User: The target is Immunity protein 51: MNEDLEKKLEPFFWIEYKGGVSLGLSAGSFKKEIFDTRKDEGFEGNGYDWGSLARVFLNEKMPELKGEINLDPEAEMFSAYSKNAMALQKFALGFRAMCDDDEMMSNLFSQVEID

The starting nanobody, numbered sequentially rather than by an antibody scheme, is: QVQLQESGGGLVQAGGSLRLSCAASGGVTNFAAMAWFRQAPGKAREFAAGIISPLGIIDYEDSVKGRFTISRDNAKNTMYLQMNSLKPEDTAVYYCAALDPSRKIITGREGYMDYWGKGTQVTVSS

This is the structural model for those sequences.
């Protein structure tokens, strides 16, 4: 893991452990303005909201990774994990790059369904 | 300054139990990871157990899995290692280590830990 990856993924963090790798985000502030566009529908920018966005992103932008990436969000924490480090890294870089593209992020978020 | 202080080591017979404590001071209460390492005489220091705070991941070295339990008390800013069914090969100096909350690459490998305690001796006799 190199310094360039850490900088490219910020504010996400990258975890390496015996069972695999994980990408995490402490939810609640990063890109909250996007989630606030649907605040009256109950979106808060929490970990579940990020998880729903990640599912849409995977389906629309990286469908080849759907069998490799596991989403395990919680109220305060977005989490994605995999035993395949290369797959998770590809997802992580793509998902983080989506966050820099406000039009793409807003378009994908508009596809998130209310349960 | 962040300081880690281990306690609870000592001499115990094989099959016995000890509980190690690692009290953290210096104003940081949200370490990205905390871990126990151990160094047996004449050997390299090695990972024993760790906890990764952002995701609550707990990891154990295979040789201690099922016998050791790592935990944290956030109110006391203290990490514990409950060591049961101790064996003579568990004899080592046990070190507490922690990763600064500013780290975005989080791993339990020794080369990445920011803070280290001085260690506490655990000796398991036959």
């Amino acid at each position: 893991m190199n310094e360039d990856l850490e900088k490219k993924l910020e504010p996400f963090f990258w975890i390496e452990y015996k069972g695999g790798v994980s990408l995490g985000l402490s939810a609640g502030s990063f890109k909250k303005e996007i989630f606030d566009t649907r605040k009256d529908e109950g979106f808060e920018g929490n970990g579940y909201d990020w998880g729903s966005l990640a599912r849409v992103f995977l389906n629309e932008k990286m469908p080849e990774l759907k069998g490799e990436i596991n989403l395990d969000p919680e109220a305060e924490m977005f989490s994605a994990y995999s035993k395949n480090a290369m797959a998770l890294q590809k997802f992580a870089l793509g998902f983080r790059a989506m966050c820099d593209d406000d039009e793409m992020m807003s378009n994908l978020f508009s596809q998130v369904e209310i349960d | 300054q962040v300081q880690l202080q281990e306690s609870g080591g000592g001499l115990v017979q094989a099959g016995g139990s000890l509980r190690l404590s690692c009290a953290a001071s210096g104003g940081v209460t949200n370490f990205a990871a905390m871990a126990w390492f151990r160094q047996a005489p004449g050997k390299a220091r090695e990972f024993a157990a760790g906890i990764i705070s952002p995701l609550g991941i707990i990891d154990y070295e295979d040789s201690v899995k099922g016998r050791f339990t790592i935990s944290r008390d956030n109110a006391k800013n203290t990490m514990y290692l409950q060591m049961n069914s101790l064996k003579p090969e568990d004899t080592a100096v046990y070190y507490c280590a922690a990763l600064d909350p500013s780290r975005k690459i989080i791993t339990g490998r020794e080369g990445y830990m920011d803070y280290w305690g001085k260690g506490t001796q655990v000796t398991v006799s036959s």

Model: All structures and binding effects here are computed predictions, not experimental measurements.

User: The binder's Lys104, in CDR3, touches target Glu6 and Phe13, and its backbone hydrogen-bonds to Glu6 and Trp14. Would you expect phenylalanine in place of Lys104 to loosen the hold?

Model: Yes, the predicted hold loosens greatly, and no reliable binding pose emerges. A rigid aromatic ring may fit poorly here. The starting design remains the reference, meaning the best so far.

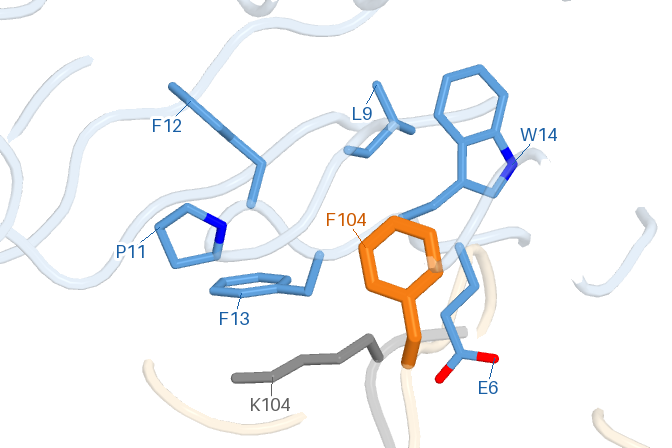
Phenylalanine (new, orange) in place of Lys104 (old, gray), overlaid on the earlier pose near target Glu6, Phe13 and Trp14 (blue). Each close-up shows one of several predicted models, with close polar atoms joined by dashes; only those that persist from model to model count as bonds in the text.

User: Characterise the effect of leucine in place of that same Lys104, together with isoleucine in place of Val28, a CDR1 residue without steady target contact.

Model: Favourable: predicted binding improves, and both mutations enter the reference. Ile28 makes no steady contact either. Leu104 keeps lysine's contacts and adds packing against target Glu10, perhaps because it offers a nonpolar surface without phenylalanine's bulk.

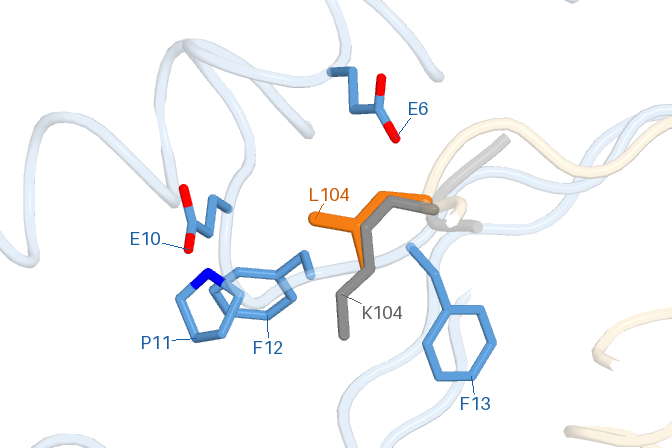
Leucine in place of Lys104, near target Glu6, Glu10 and Phe13.

User: In CDR2, Asp59 touches target Lys18 and hydrogen-bonds to its backbone, while CDR3's Ser102 grazes target Glu6. Would asparagine in place of Asp59, plus glycine in place of Ser102, change binding?

Model: Yes, modelled binding is far weaker, with no dependable pose, so neither is kept. Losing a negative charge near target Lys18 or making CDR3 more flexible could be responsible, but this round cannot separate them.

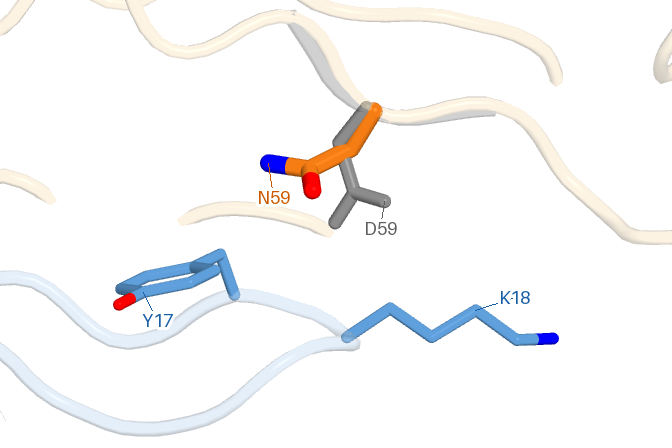
Asparagine in place of Asp59, overlaid on the earlier pose near target Tyr17 and Lys18.

User: CDR3's Leu99 has no lasting target contact. Does methionine in its place reduce affinity?

Model: No, predicted affinity increases, and Met99 joins the reference. It has no lasting contact either, so the contacts leave this gain unexplained.

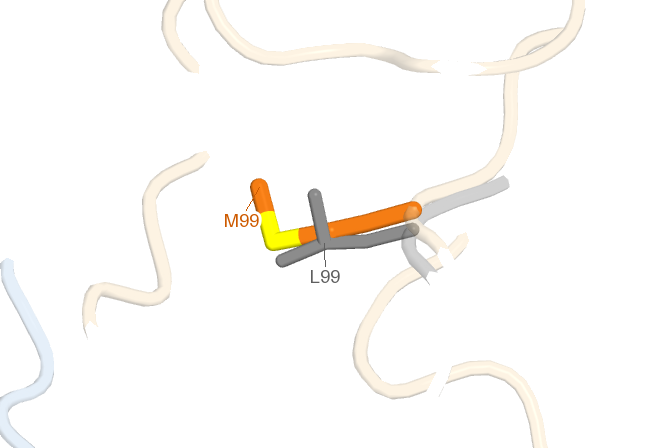
Methionine in place of Leu99, with no target residue close enough to draw.

User: The binder's Ile28 still lacks steady target contact. Would you expect valine back in its place to loosen the hold?

Model: No, the computed hold is essentially unchanged, and Ile28 stays. Valine also makes no steady contact, and the tie suggests that Leu104 drove the earlier paired gain.

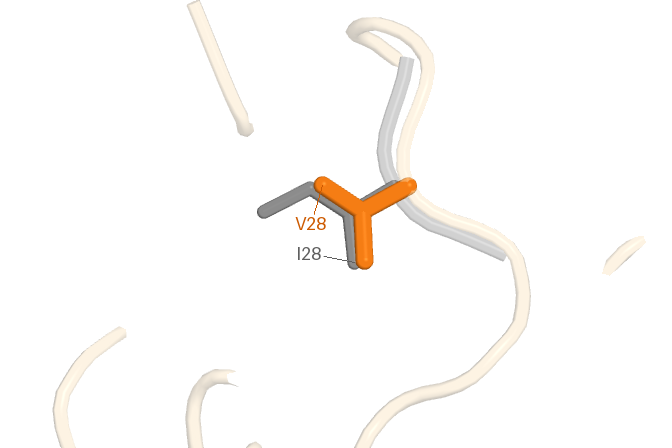
Valine in place of Ile28, with no target residue nearby.

User: The binder's Leu104 packs against target Glu6, Glu10 and Phe13, and its Ile105 against target Leu5, Glu6 and Trp14. Characterise glutamate in place of Leu104 with leucine in place of Ile105.

Model: Very unfavourable: predicted binding suffers badly, no trustworthy pose appears, and both are dropped. Glutamate may be repelled by the target's glutamates, and leucine's different branching may spoil the fit. Neither effect is isolated.

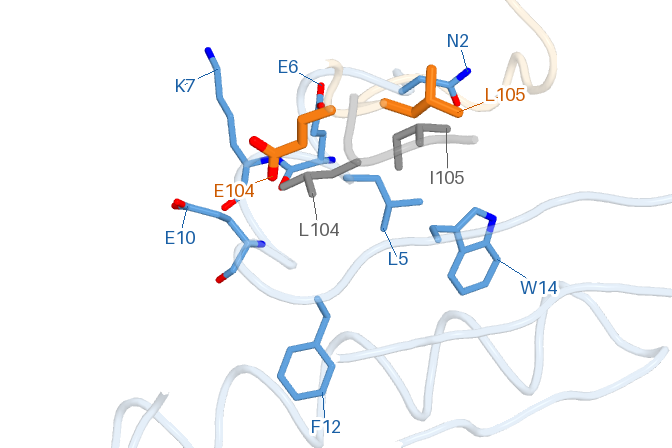
Glutamate in place of Leu104 and leucine in place of Ile105, overlaid on the earlier pose near target Leu5, Glu6, Glu10 and Trp14.

User: CDR3's Arg103 only brushes target Glu6. Would glutamate in its place leave the nanobody binding any differently?

Model: Yes, it is predicted to bind far more weakly and cannot be placed with confidence. Arg103 stays. Charge acts beyond direct contact, so reversing it beside target Glu6 probably creates repulsion.

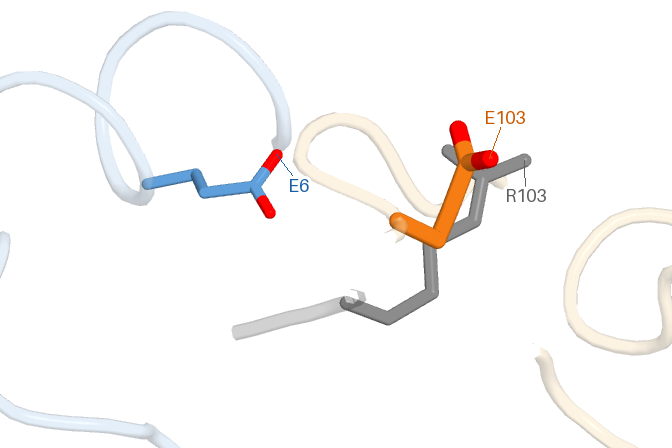
Glutamate in place of Arg103, overlaid on the earlier pose near target Glu6.

User: CDR3's Ile106 rests against target Phe13 and Ile15 and pairs backbone to backbone with Trp14 and Glu16. Does valine in place of Ile106 reduce affinity?

Model: Yes, computed affinity falls sharply, so the reference stands. Valine preserves the backbone hydrogen bonds but loses the packing. Isoleucine's extra carbon apparently helps it reach the nonpolar side chains of this target strand.

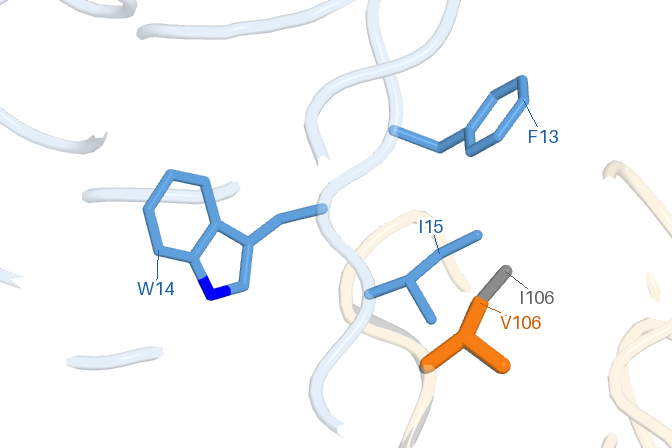
Valine in place of Ile106, near target Phe13, Trp14 and Ile15.

User: Would you expect histidine in place of Ile105, which lies against target Leu5, Glu6 and Trp14, to loosen the hold?

Model: Yes, the modelled hold loosens greatly, leaving no convincing pose, and Ile105 is retained. A flat, polar ring probably suits this largely hydrophobic patch poorly.

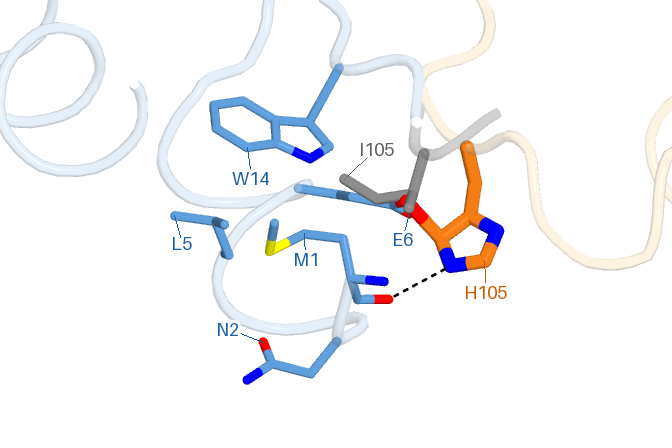
Histidine in place of Ile105, near target Met1, Leu5, Glu6 and Trp14.

User: CDR3's Gly108 makes only glancing contact with target Glu16. Characterise the effect of phenylalanine in its place.

Model: Very favourable: predicted binding improves greatly, and Phe108 enters the reference. It has no steady target contact itself. Elsewhere, binder Ile57 gains packing against target Ile15, while binder Asp59 loses it against target Tyr17. Replacing a flexible glycine may steady the loop, though the contacts alone do not explain so large a gain.

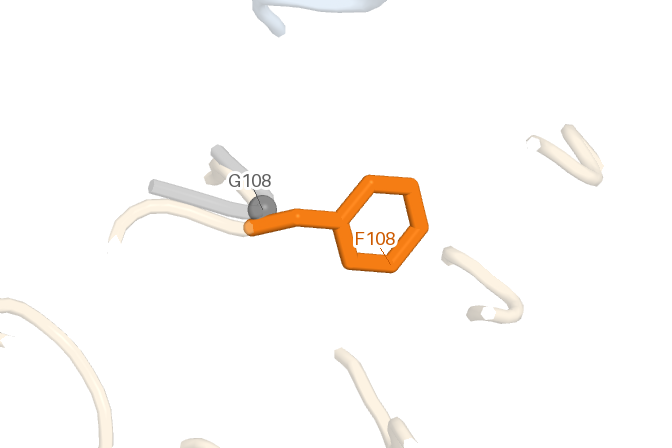
Phenylalanine in place of Gly108, with no target residue close enough to draw.

User: CDR2's Pro54 sits against target Phe13. Would arginine in its place make any difference to binding?

Model: Yes, predicted binding is weaker, so Pro54 stays. Arginine still touches target Phe13, but binder Ile57 loses target Ile15. Proline's rigidity may help keep CDR2 in shape.

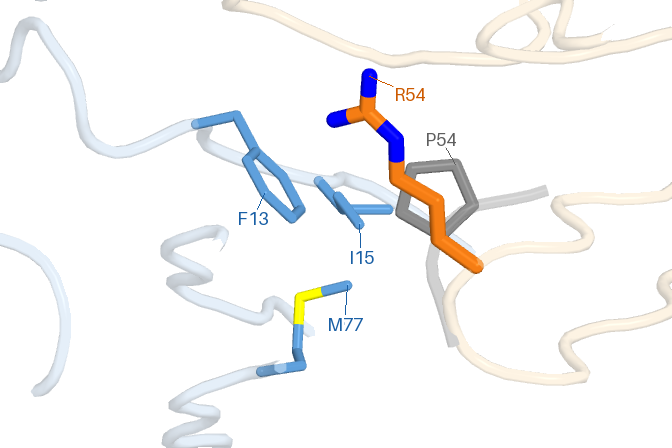
Arginine in place of Pro54, near target Phe13, Ile15 and Met77.

User: CDR3's Thr107 hydrogen-bonds to target Glu16. Does arginine in its place reduce affinity?

Model: No, computed affinity seems steady, and the reference keeps Thr107. Arginine packs against target Glu16 and forms a salt bridge with it. Binder Asp59 regains target Tyr17, but binder Ile106 loses target Phe13, so gains and losses may cancel.

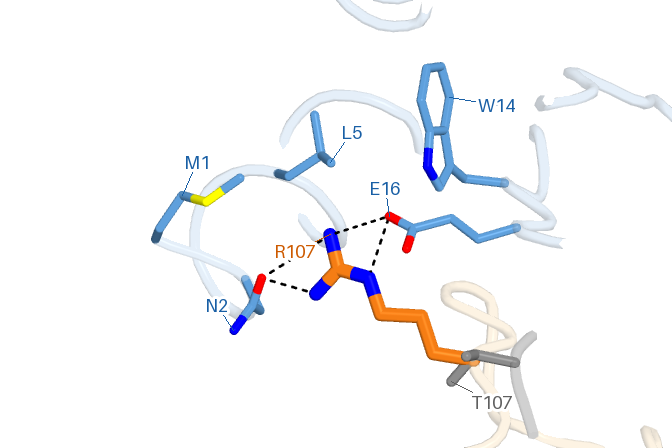
Arginine in place of Thr107, near target Met1, Trp14 and Glu16.

User: Would you expect tyrosine in place of Thr107, that same partner of target Glu16, to loosen the hold?

Model: Yes, the predicted hold loosens greatly, and tyrosine is discarded. It touches target Glu16 without a hydrogen bond, and binder Ile106 again loses target Phe13. Arginine tolerates that loss, so the missing polar bond or the ring's bulk probably matters.

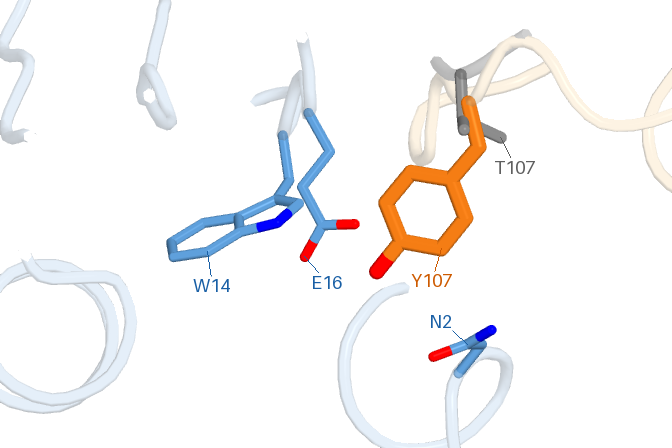
Tyrosine in place of Thr107, near target Asn2, Trp14 and Glu16.

User: Characterise asparagine in place of Thr107, again facing target Glu16.

Model: Neutral: modelled binding is about the same, and Thr107 remains. Asparagine both touches and hydrogen-bonds to target Glu16, supporting the idea that this position needs a polar bond to that carboxylate.

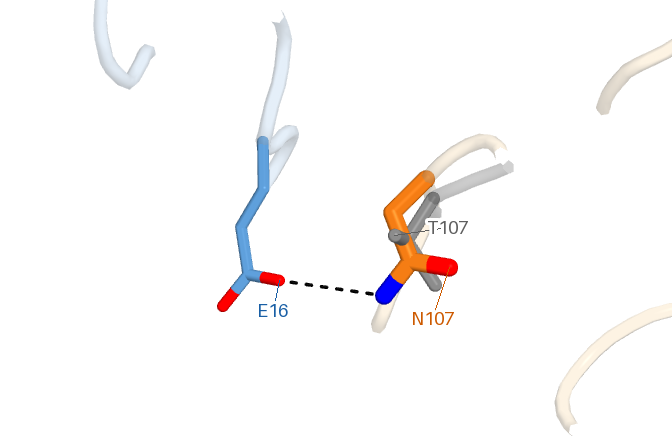
Asparagine in place of Thr107, beside target Glu16.

User: Neither CDR2's Ser53 nor CDR3's Gly111 steadily contacts the target. Would isoleucine in place of Ser53, with aspartate in place of Gly111, alter binding?

Model: Yes, it is predicted to weaken, and neither is kept. The new residues make no steady contact, yet binder Ile57 loses target Ile15, and binder Arg109 loses its salt bridge to target Glu16. Either mutation could be disturbing the loops.

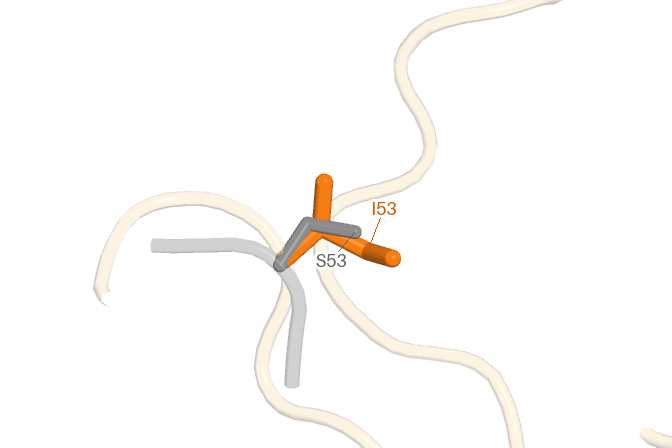
Isoleucine in place of Ser53, with no target residue nearby.

User: With Phe108 in the reference, binder Ile106 still packs against target Phe13 and Ile15. Does valine in place of Ile106 reduce affinity now?

Model: Yes, predicted affinity decreases, though less severely than before, and Ile106 stays. Valine keeps the backbone bonds and this time reaches target Ile15, which may soften the loss of Phe13.

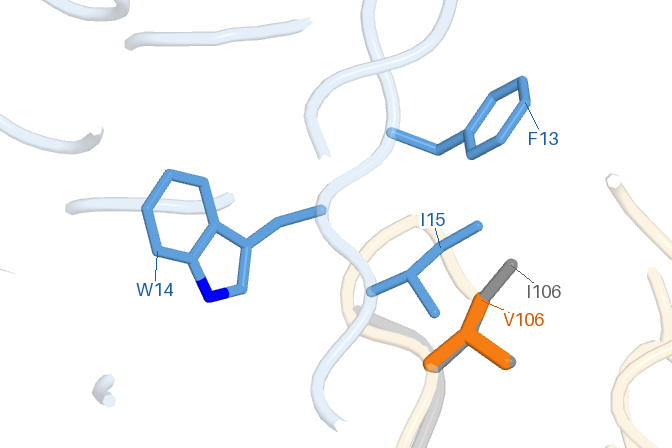
Valine in place of Ile106, beside target Phe13, Trp14 and Ile15.

User: CDR2's Ile57 leans on target Ile15 and Tyr17. Would you expect alanine in its place to loosen the hold?

Model: Yes, the computed hold loosens, so the reference is unchanged. Alanine makes no steady target contact, probably because it is too short to reach those side chains.

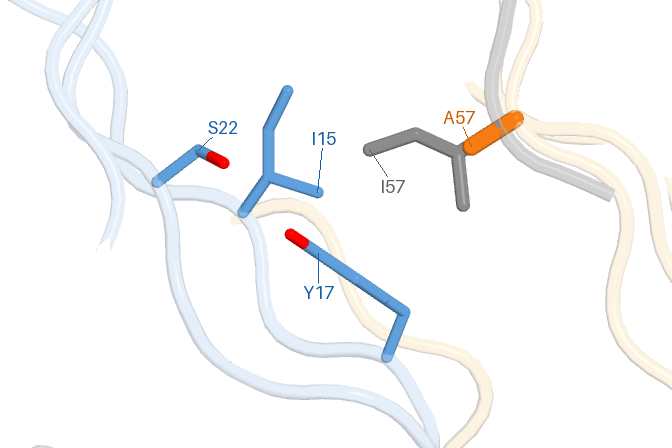
Alanine in place of Ile57, near target Ile15, Tyr17 and Ser22.

User: Which design is best overall, and what does this target want?

Model: The best carries Ile28, Met99, Leu104 and Phe108, and is predicted to bind far better than the start: QVQLQESGGGLVQAGGSLRLSCAASGGITNFAAMAWFRQAPGKAREFAAGIISPLGIIDYEDSVKGRFTISRDNAKNTMYLQMNSLKPEDTAVYYCAAMDPSRLIITFREGYMDYWGKGTQVTVSS

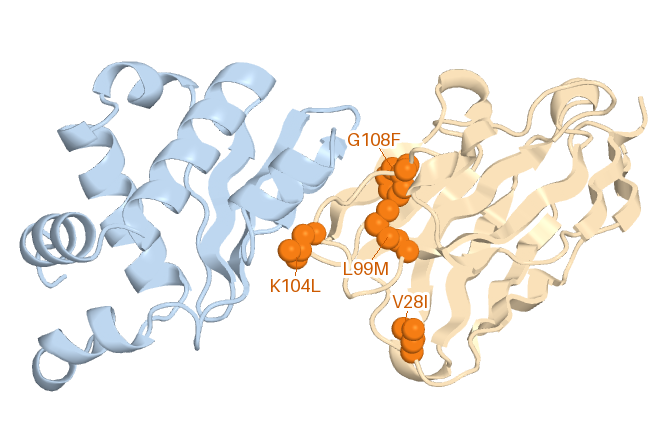
The final complex, with the target pale blue, the binder pale orange and side chains differing from the start as orange spheres.

The predictions favor a CDR3 whose backbone, at positions 104 and 106, pairs with the target strand at Trp14 and Glu16. Aliphatic side chains surround that pairing: binder Leu104 against target Glu6, Glu10 and Phe13, Ile105 against target Met1, Glu6 and Trp14, and Ile106 against target Phe13 and Ile15. CDR2's Pro54 and Ile57 extend the nonpolar cover, alongside the untested Ile52 and Leu55.

Around this core, target Glu16 prefers a polar partner at binder position 107, where threonine, asparagine and arginine fare alike, and also pairs with binder Arg109. The binder's Asp59 and Asp62 engage target Lys18. Its Met99 and especially Phe108 help without steady contact, possibly by shaping the loop.

The predictions disfavor phenylalanine at binder position 104, histidine at 105, tyrosine at 107, arginine at 54 and shorter side chains at 57 or 106. They also argue against negative charge near target Glu6, at binder position 103 and possibly 104.